Designing a nanobody against an L7Ae family ribosomal protein

The target is a ribosomal protein L7Ae family protein from Clostridia.

Target sequence: MNEKILSFLGLARRAGRLSLGFDPAVDAMIHGRSRLLLLCNDLSERSRSKILKIVERTKTETISLNISMNEVGMAIGKTSGIISVDDEGFAKKLVMLCNDMTGGN

Starting nanobody: QVQLQESGGGLVQAGGSLRLSCAASGYTFSILRMGWYRQAPGKEREFVAAIFGLGTTVYADSVKGRFTISRDNAKNTVYLQMNSLKPEDTAVYYCAAATIFDLNNPYWGQGTQVTVSS

Computed backbone of the complex, before any changes:
């Protein structure tokens, strides 16, 4: 559930493998460091539209979380609606965790 | 209105191989992710494998090392090569595709039956 995703995000943050917020995430995507982009469920439509244009260009795998910015902030110590996972191993595990929750949606 | 058409299912002896295909059509947005799910009788649908637009692959632990997902991006077609099949792999296999517009609401195919006899 969300708790497993949030716990794993905390691990990825401590490992230095997250880029948080619009500008760091875009930098990671454009320069090929991003392996997975996560969008919180309360990201503004304007911010979502802006980041998805970059996703379309870069083809970065992207998942919309059923997790709020506040929940992310409590788990990783920084409130952010846009999270780039810059490590293939962490990204693959997060995709597996998210698919268990969104695979039947 | 993405439409997904699976093919390649059938009956195979344990230890055998099958190759599934899924072709996408009718899309107006980029298809970002394609993948395979399966549902055995009396069980919930479970994830099998996915391939991202940049080619990264992810597999469920139960199929890792036996199944290989690949993608022809020019045709938006995904393949699932299934080797060393076991009776436990018996299920209806569904293709799924997520567009940039509907990241959490993938489009689904109608499914193709795979039956592995002992």
């Amino acid at each position: 559930m969300n708790e497993k995703i949030l716990s794993f995000l905390g691990l990825a943050r401590r490992a230095g493998r997250l880029s948080l917020g619009f500008d760091p995430a875009v930098d990671a995507m454009i320069h090929g460091r991003s392996r997975l982009l996560l969008l919180c469920n309360d990201l503004s439509e304007r911010s979502r539209s802006k980041i998805l244009k970059i996703v379309e260009r870069t083809k970065t795998e992207t998942i919309s979380l059923n997790i709020s910015m506040n929940e992310v902030g409590m788990a990783i110590g920084k409130t952010s609606g846009i999270i780039s996972v810059d490590d293939e191993g962490f990204a693959k595990k997060l995709v597996m965790l998210c698919n268990d929750m969104t695979g039947g949606n | 209105q993405v439409q997904l058409q699976e093919s390649g299912g059938g009956l195979v002896q344990a230890g055998g191989s099958l190759r599934l295909s899924c072709a996408a059509s009718g899309y107006t947005f980029s298809i970002l992710r394609m993948g395979w799910y399966r549902q055995a009788p009396g069980k919930e649908r479970e994830f099998v494998a996915a391939i991202f637009g940049l080619g990264t692959t992810v597999y469920a632990d139960s199929v890792k090392g036996r199944f290989t997902i690949s993608r022809d991006n020019a045709k938006n077609t995904v393949y699932l090569q299934m080797n060393s099949l076991k009776p436990e792999d018996t299920a209806v296999y569904y293709c799924a595709a997520a567009t940039i517009f509907d990241l959490n609401n993938p489009y689904w195919g109608q499914g193709t039956q795979v039956t592995v006899s002992s």

All structures and binding outcomes here are computed predictions, not measurements.

The first candidate carries Phe52Asn in CDR2 and Ile100Phe in CDR3 (numbered sequentially along the chain), and predicted binding deteriorates relative to the starting design. Originally, Phe52 rests against target Glu61 and Val95, and Ile100 against target Leu52 and Val55. The candidate cannot be placed reliably, so neither replacement can be singled out. The starting design remains the parent, the best so far, on which the next replacements are made.

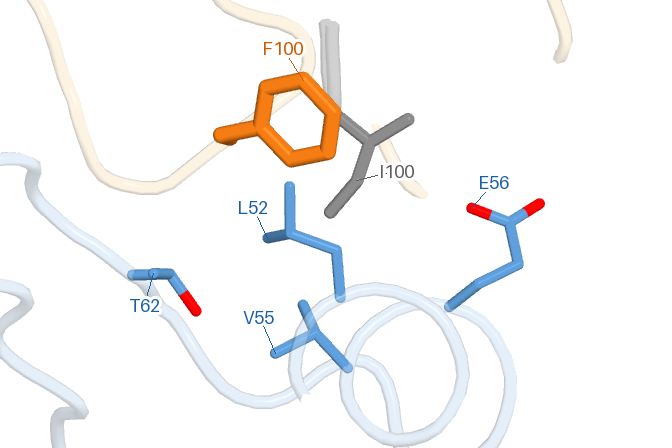
Ile100Phe overlaid on the parent's pose, with the old side chain gray, the new one orange, and target Leu52, Val55, Glu56 and Thr62 blue. These views use one predicted model apiece and draw its polar contacts as dashes; the text follows the consensus of the predictions, so the two can differ.

With Thr56Trp in CDR2, the modelled interaction is greatly reinforced. Threonine lies against target Lys92 alone. In a shifted pose, tryptophan reaches target Arg35, Glu61, Glu88, Ala91, Lys92 and Val95, and hydrogen bonds to the Arg35 backbone. Its broad ring probably covers a helix face that threonine leaves largely exposed. This candidate becomes the parent.

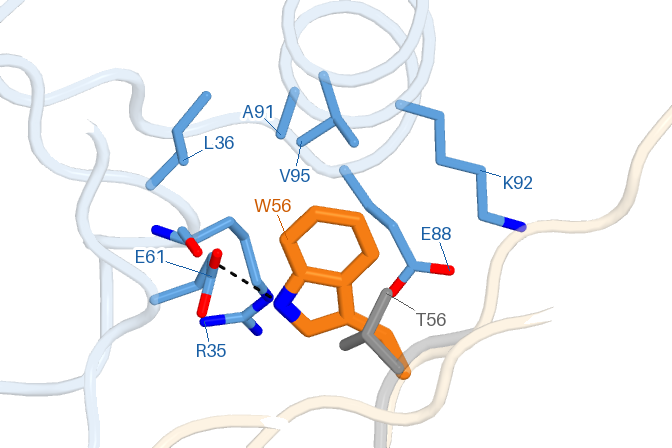
Thr56Trp among target Arg35, Glu61, Glu88, Ala91, Lys92 and Val95.

Relative to that parent, Val58Phe and Tyr59Phe in CDR2 make a poorer predicted binder. Position 58 keeps target Val95 and Met96 but exchanges Lys92 for Met101, while position 59 loses a faint contact with target Met96. The binder shifts and its CDR1 contacts rearrange, perhaps to accommodate the larger ring at 58. Neither replacement is kept.

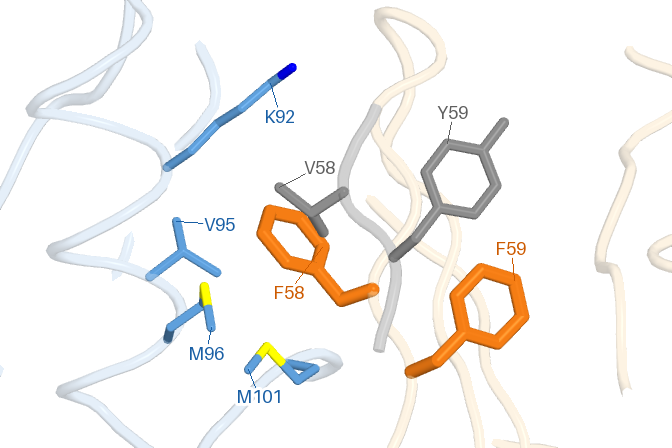
Val58Phe and Tyr59Phe with target Lys92, Val95, Met96 and Met101.

The candidate combining Leu54Arg in CDR2 with Ile100Phe is improved in computed binding. Leu54 lies against target Lys59 and Thr60, whereas arginine forms a salt bridge with target Glu88 and leans on target Arg35 despite their shared positive charge. Phe100 settles against target Glu56, which isoleucine only grazes. Either replacement could supply the gain, and both pass into the new parent.

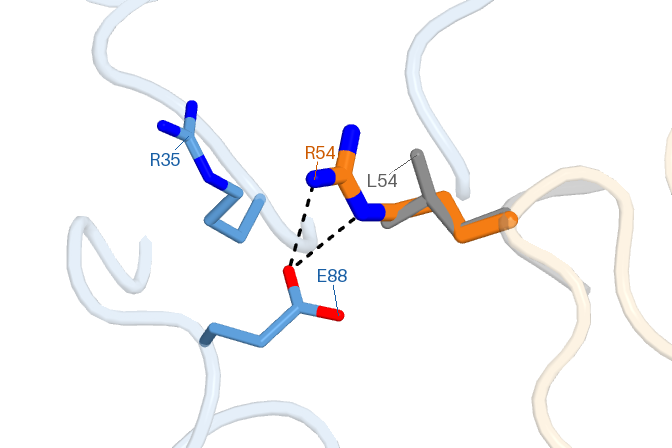
Leu54Arg near target Arg35 and Glu88, with the earlier binder overlaid on the new pose.

For Phe52Asn alone, predicted binding deteriorates sharply. Asparagine hydrogen bonds to target Glu61 but gives up target Val95, and the binder adopts a different pose. A small polar group apparently cannot substitute for a ring spanning both residues. The parent stays.

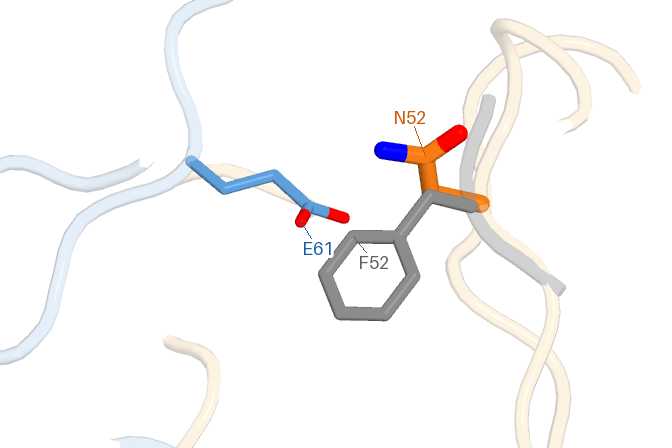
Phe52Asn beside target Glu61, with the parent overlaid on the new pose.

Due to Ala98Ile in CDR3, the computed interaction is reinforced. Alanine scarcely reaches target Met101, a loop residue, while isoleucine sits against it, plausibly giving its nonpolar side chain better cover. Binder Asn104 also gains a hydrogen bond to target Asn105. Ile98 is carried forward.

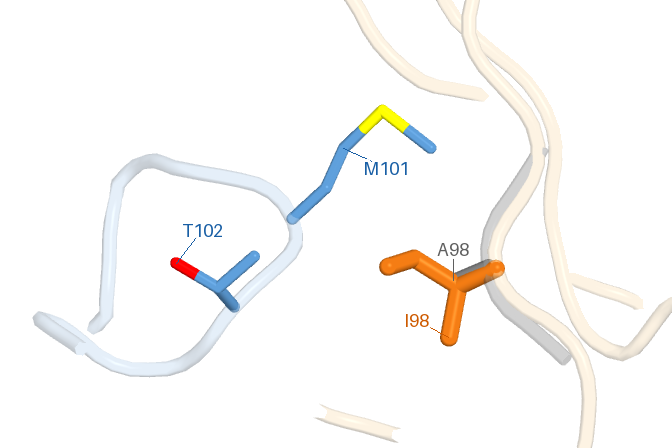
Ala98Ile with target Met101 and Thr102.

Together, Trp56Asp and the CDR3 replacement Pro106Tyr are expected to make a far poorer binder. Aspartate gives up the ring's packing on the target helix and, where the parent now has a hydrogen bond to target Glu88, brings two negative charges together. Tyr106 keeps proline's contact with target Thr102 and hydrogen bonds to target Asn99, but the pose shifts and contacts with target Met101 are lost. Aspartate is the likelier cause, though it is not tested alone. Both are dropped.

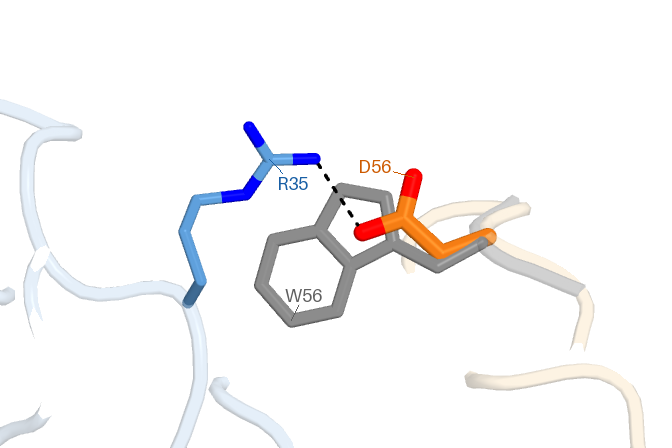
Trp56Asp near target Arg35, with the parent overlaid on the new pose.

In predicted binding, the CDR3 candidate Asn104Gln is essentially unchanged. The longer amide still touches target Asn105 but loses the hydrogen bonds to it and to target Ser64. Those bonds may be worth little, as often happens where water competes for polar groups. The parent keeps asparagine.

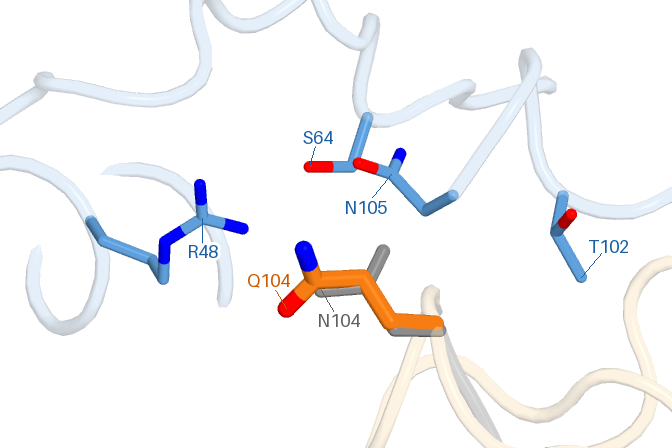
Asn104Gln with target Arg48, Ser64, Thr102 and Asn105.

With Ile98Phe, modelled binding deteriorates severely. Phenylalanine fails to hold isoleucine's contact with target Met101, and binder Arg33 and Tyr37 lose their hydrogen bonds to that residue's backbone. The series suggests a preferred size, with alanine too short and a rigid ring too bulky. Ile98 stays.

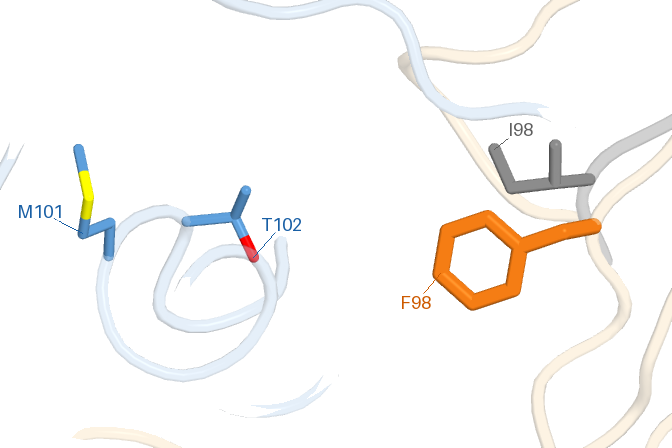
Ile98Phe with target Met101 and Thr102.

Arg54Tyr leaves the predicted interaction largely undisturbed. Tyrosine still lies against target Arg35, shedding both the salt bridge to target Glu88 and the like-charge pairing with Arg35. The two effects may cancel, and a positive charge here seems optional. The parent retains arginine.

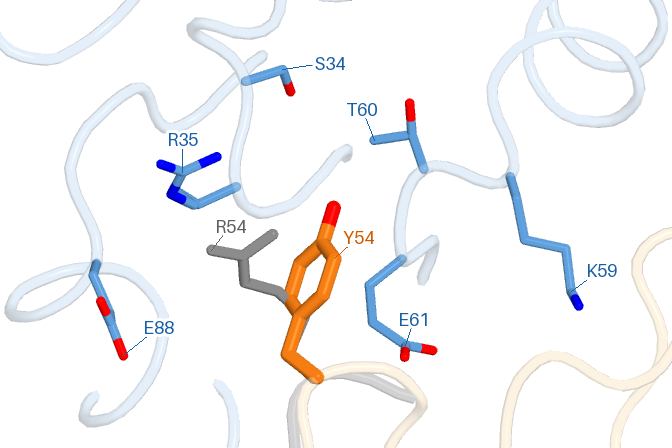
Arg54Tyr among target Ser34, Arg35, Lys59, Thr60, Glu61 and Glu88.

Relative to the parent, Phe52Val makes a much poorer predicted binder. Valine touches target Glu61 but not Val95, the pose shifts, and binder Arg33 and Tyr37 again lose their bonds to target Met101. Being nonpolar appears insufficient without the reach of phenylalanine, which is kept.

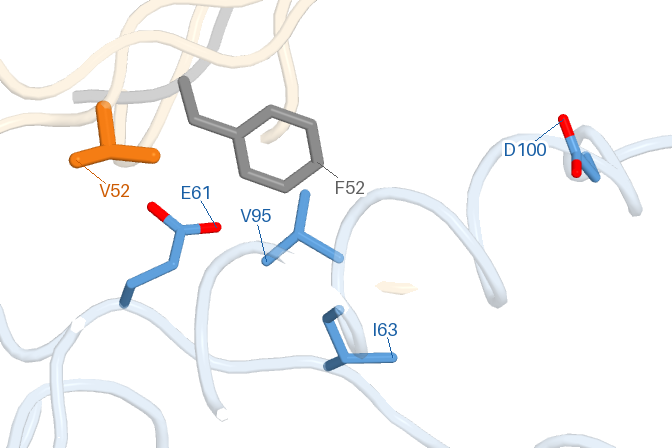
Phe52Val with target Glu61, Ile63, Val95 and Asp100.

The CDR1 candidate with Ile31Trp and Met34Phe is strongly impaired in computed binding. Position 31 loses a glancing contact with target Lys59, and position 34 only brushes target Met101 before and after. Binder Asn104 loses its bond to target Asn105, while Arg54 gains contact with target Glu61. These small changes do not explain so large a decline. The parent stands.

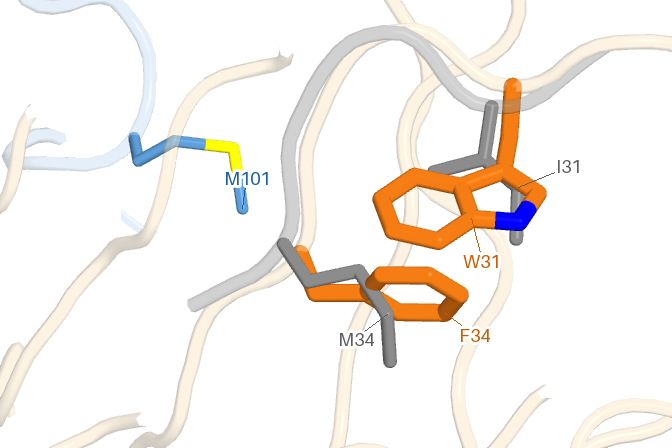
Ile31Trp and Met34Phe with target Met101.

For Leu103Asp with Asn104His in CDR3, predicted binding deteriorates. Leucine rests on target Thr62 and Ser64; aspartate leaves Thr62, hydrogen bonds to Ser64 and forms a salt bridge with target Arg48. Histidine trades asparagine's bonds to target Ser64 and Asn105 for contact with target Thr102. The new polar contacts may not repay the cost of stripping water from a charge, but the two effects cannot be separated. Neither is adopted.

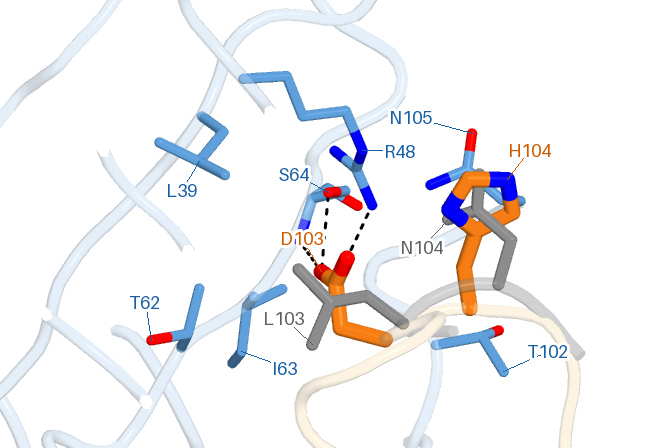
Leu103Asp and Asn104His with target Arg48, Thr62, Ser64, Thr102 and Asn105.

After Ala97Gly in CDR3, the modelled interaction is about the same. Both residues merely skim target Met101, so the methyl group seems to contribute little. The parent keeps alanine.

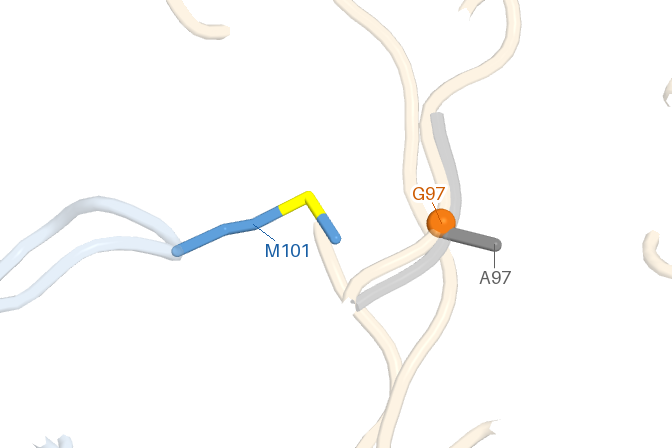
Ala97Gly near target Met101.

Phe52Arg with Trp56Thr is predicted to make a far poorer binder. The pair removes both rings that meet target Val95, one also reaching target Glu61 and the other target Glu88, Ala91 and Lys92. No dependable pose emerges, so the new contacts are unknown, but the result agrees with the single replacements at these positions. Both are discarded.

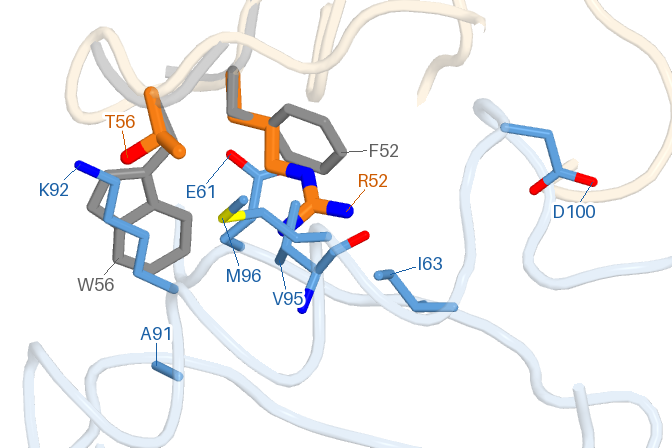
Phe52Arg and Trp56Thr overlaid on the parent's pose, near target Glu61, Ala91, Lys92 and Val95.

In expected binding, the candidate with Phe52Pro and Arg54Gln is heavily impaired. Proline keeps target Glu61 but loses Val95. Glutamine leaves target Arg35 and Glu88 for Lys59, Thr60 and a hydrogen bond to the Ser34 backbone. The pose shifts and bonds to target Met101 disappear. Losing Phe52 is the likelier cause, given the earlier replacements there, though glutamine may contribute. The parent is retained.

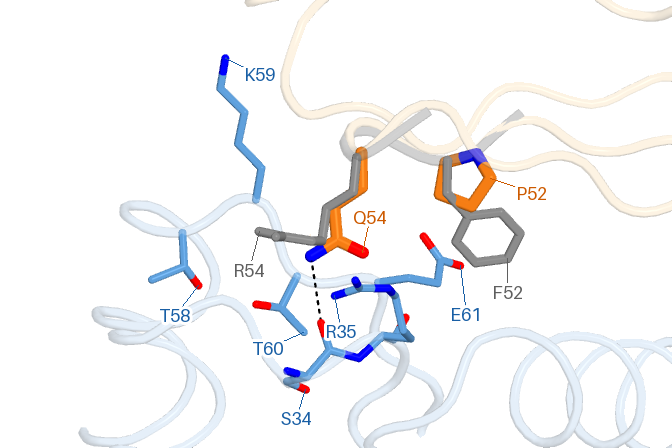
Phe52Pro and Arg54Gln near target Ser34, Arg35, Lys59, Thr60 and Glu61, with the parent overlaid on the new pose.

The best design overall carries Leu54Arg, Thr56Trp, Ala98Ile and Ile100Phe. It is predicted to bind far better than the start, with a confidently modelled interface.

Final sequence: QVQLQESGGGLVQAGGSLRLSCAASGYTFSILRMGWYRQAPGKEREFVAAIFGRGWTVYADSVKGRFTISRDNAKNTVYLQMNSLKPEDTAVYYCAAITFFDLNNPYWGQGTQVTVSS

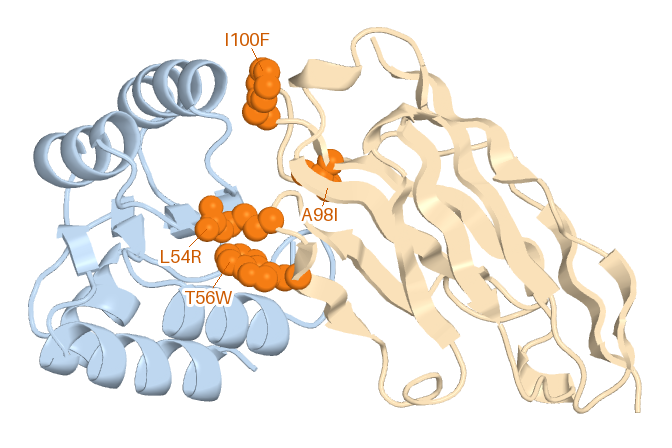
The whole final complex, with the target pale blue, the binder pale orange and the side chains that differ from the start as orange spheres.

For this target, the predictions favor two aromatic side chains in CDR2: Phe52 spanning target Glu61 and Val95, and Trp56 covering the target helix from Glu88 to Val95. They also favor a snug site for target Met101, with a medium-sized aliphatic residue, isoleucine, at binder position 98. Binder Tyr37, Phe47, Ala50 and Ala96 line that site, along with Arg33, which also forms a salt bridge with target Glu61.

Other binder positions look more tolerant. Arginine and tyrosine serve about equally at 54, alanine and glycine at 97, and asparagine and glutamine at 104. Phe100 is supported only as part of a pair with Arg54.

The predictions argue against giving up the ring at 52, placing a small or acidic residue at 56, or enlarging 98 to phenylalanine. They also disfavor the paired replacements tried at 31 and 34, at 58 and 59, and at 103 and 104. On this surface they tend to favor well-fitted nonpolar packing over added hydrogen bonds or salt bridges.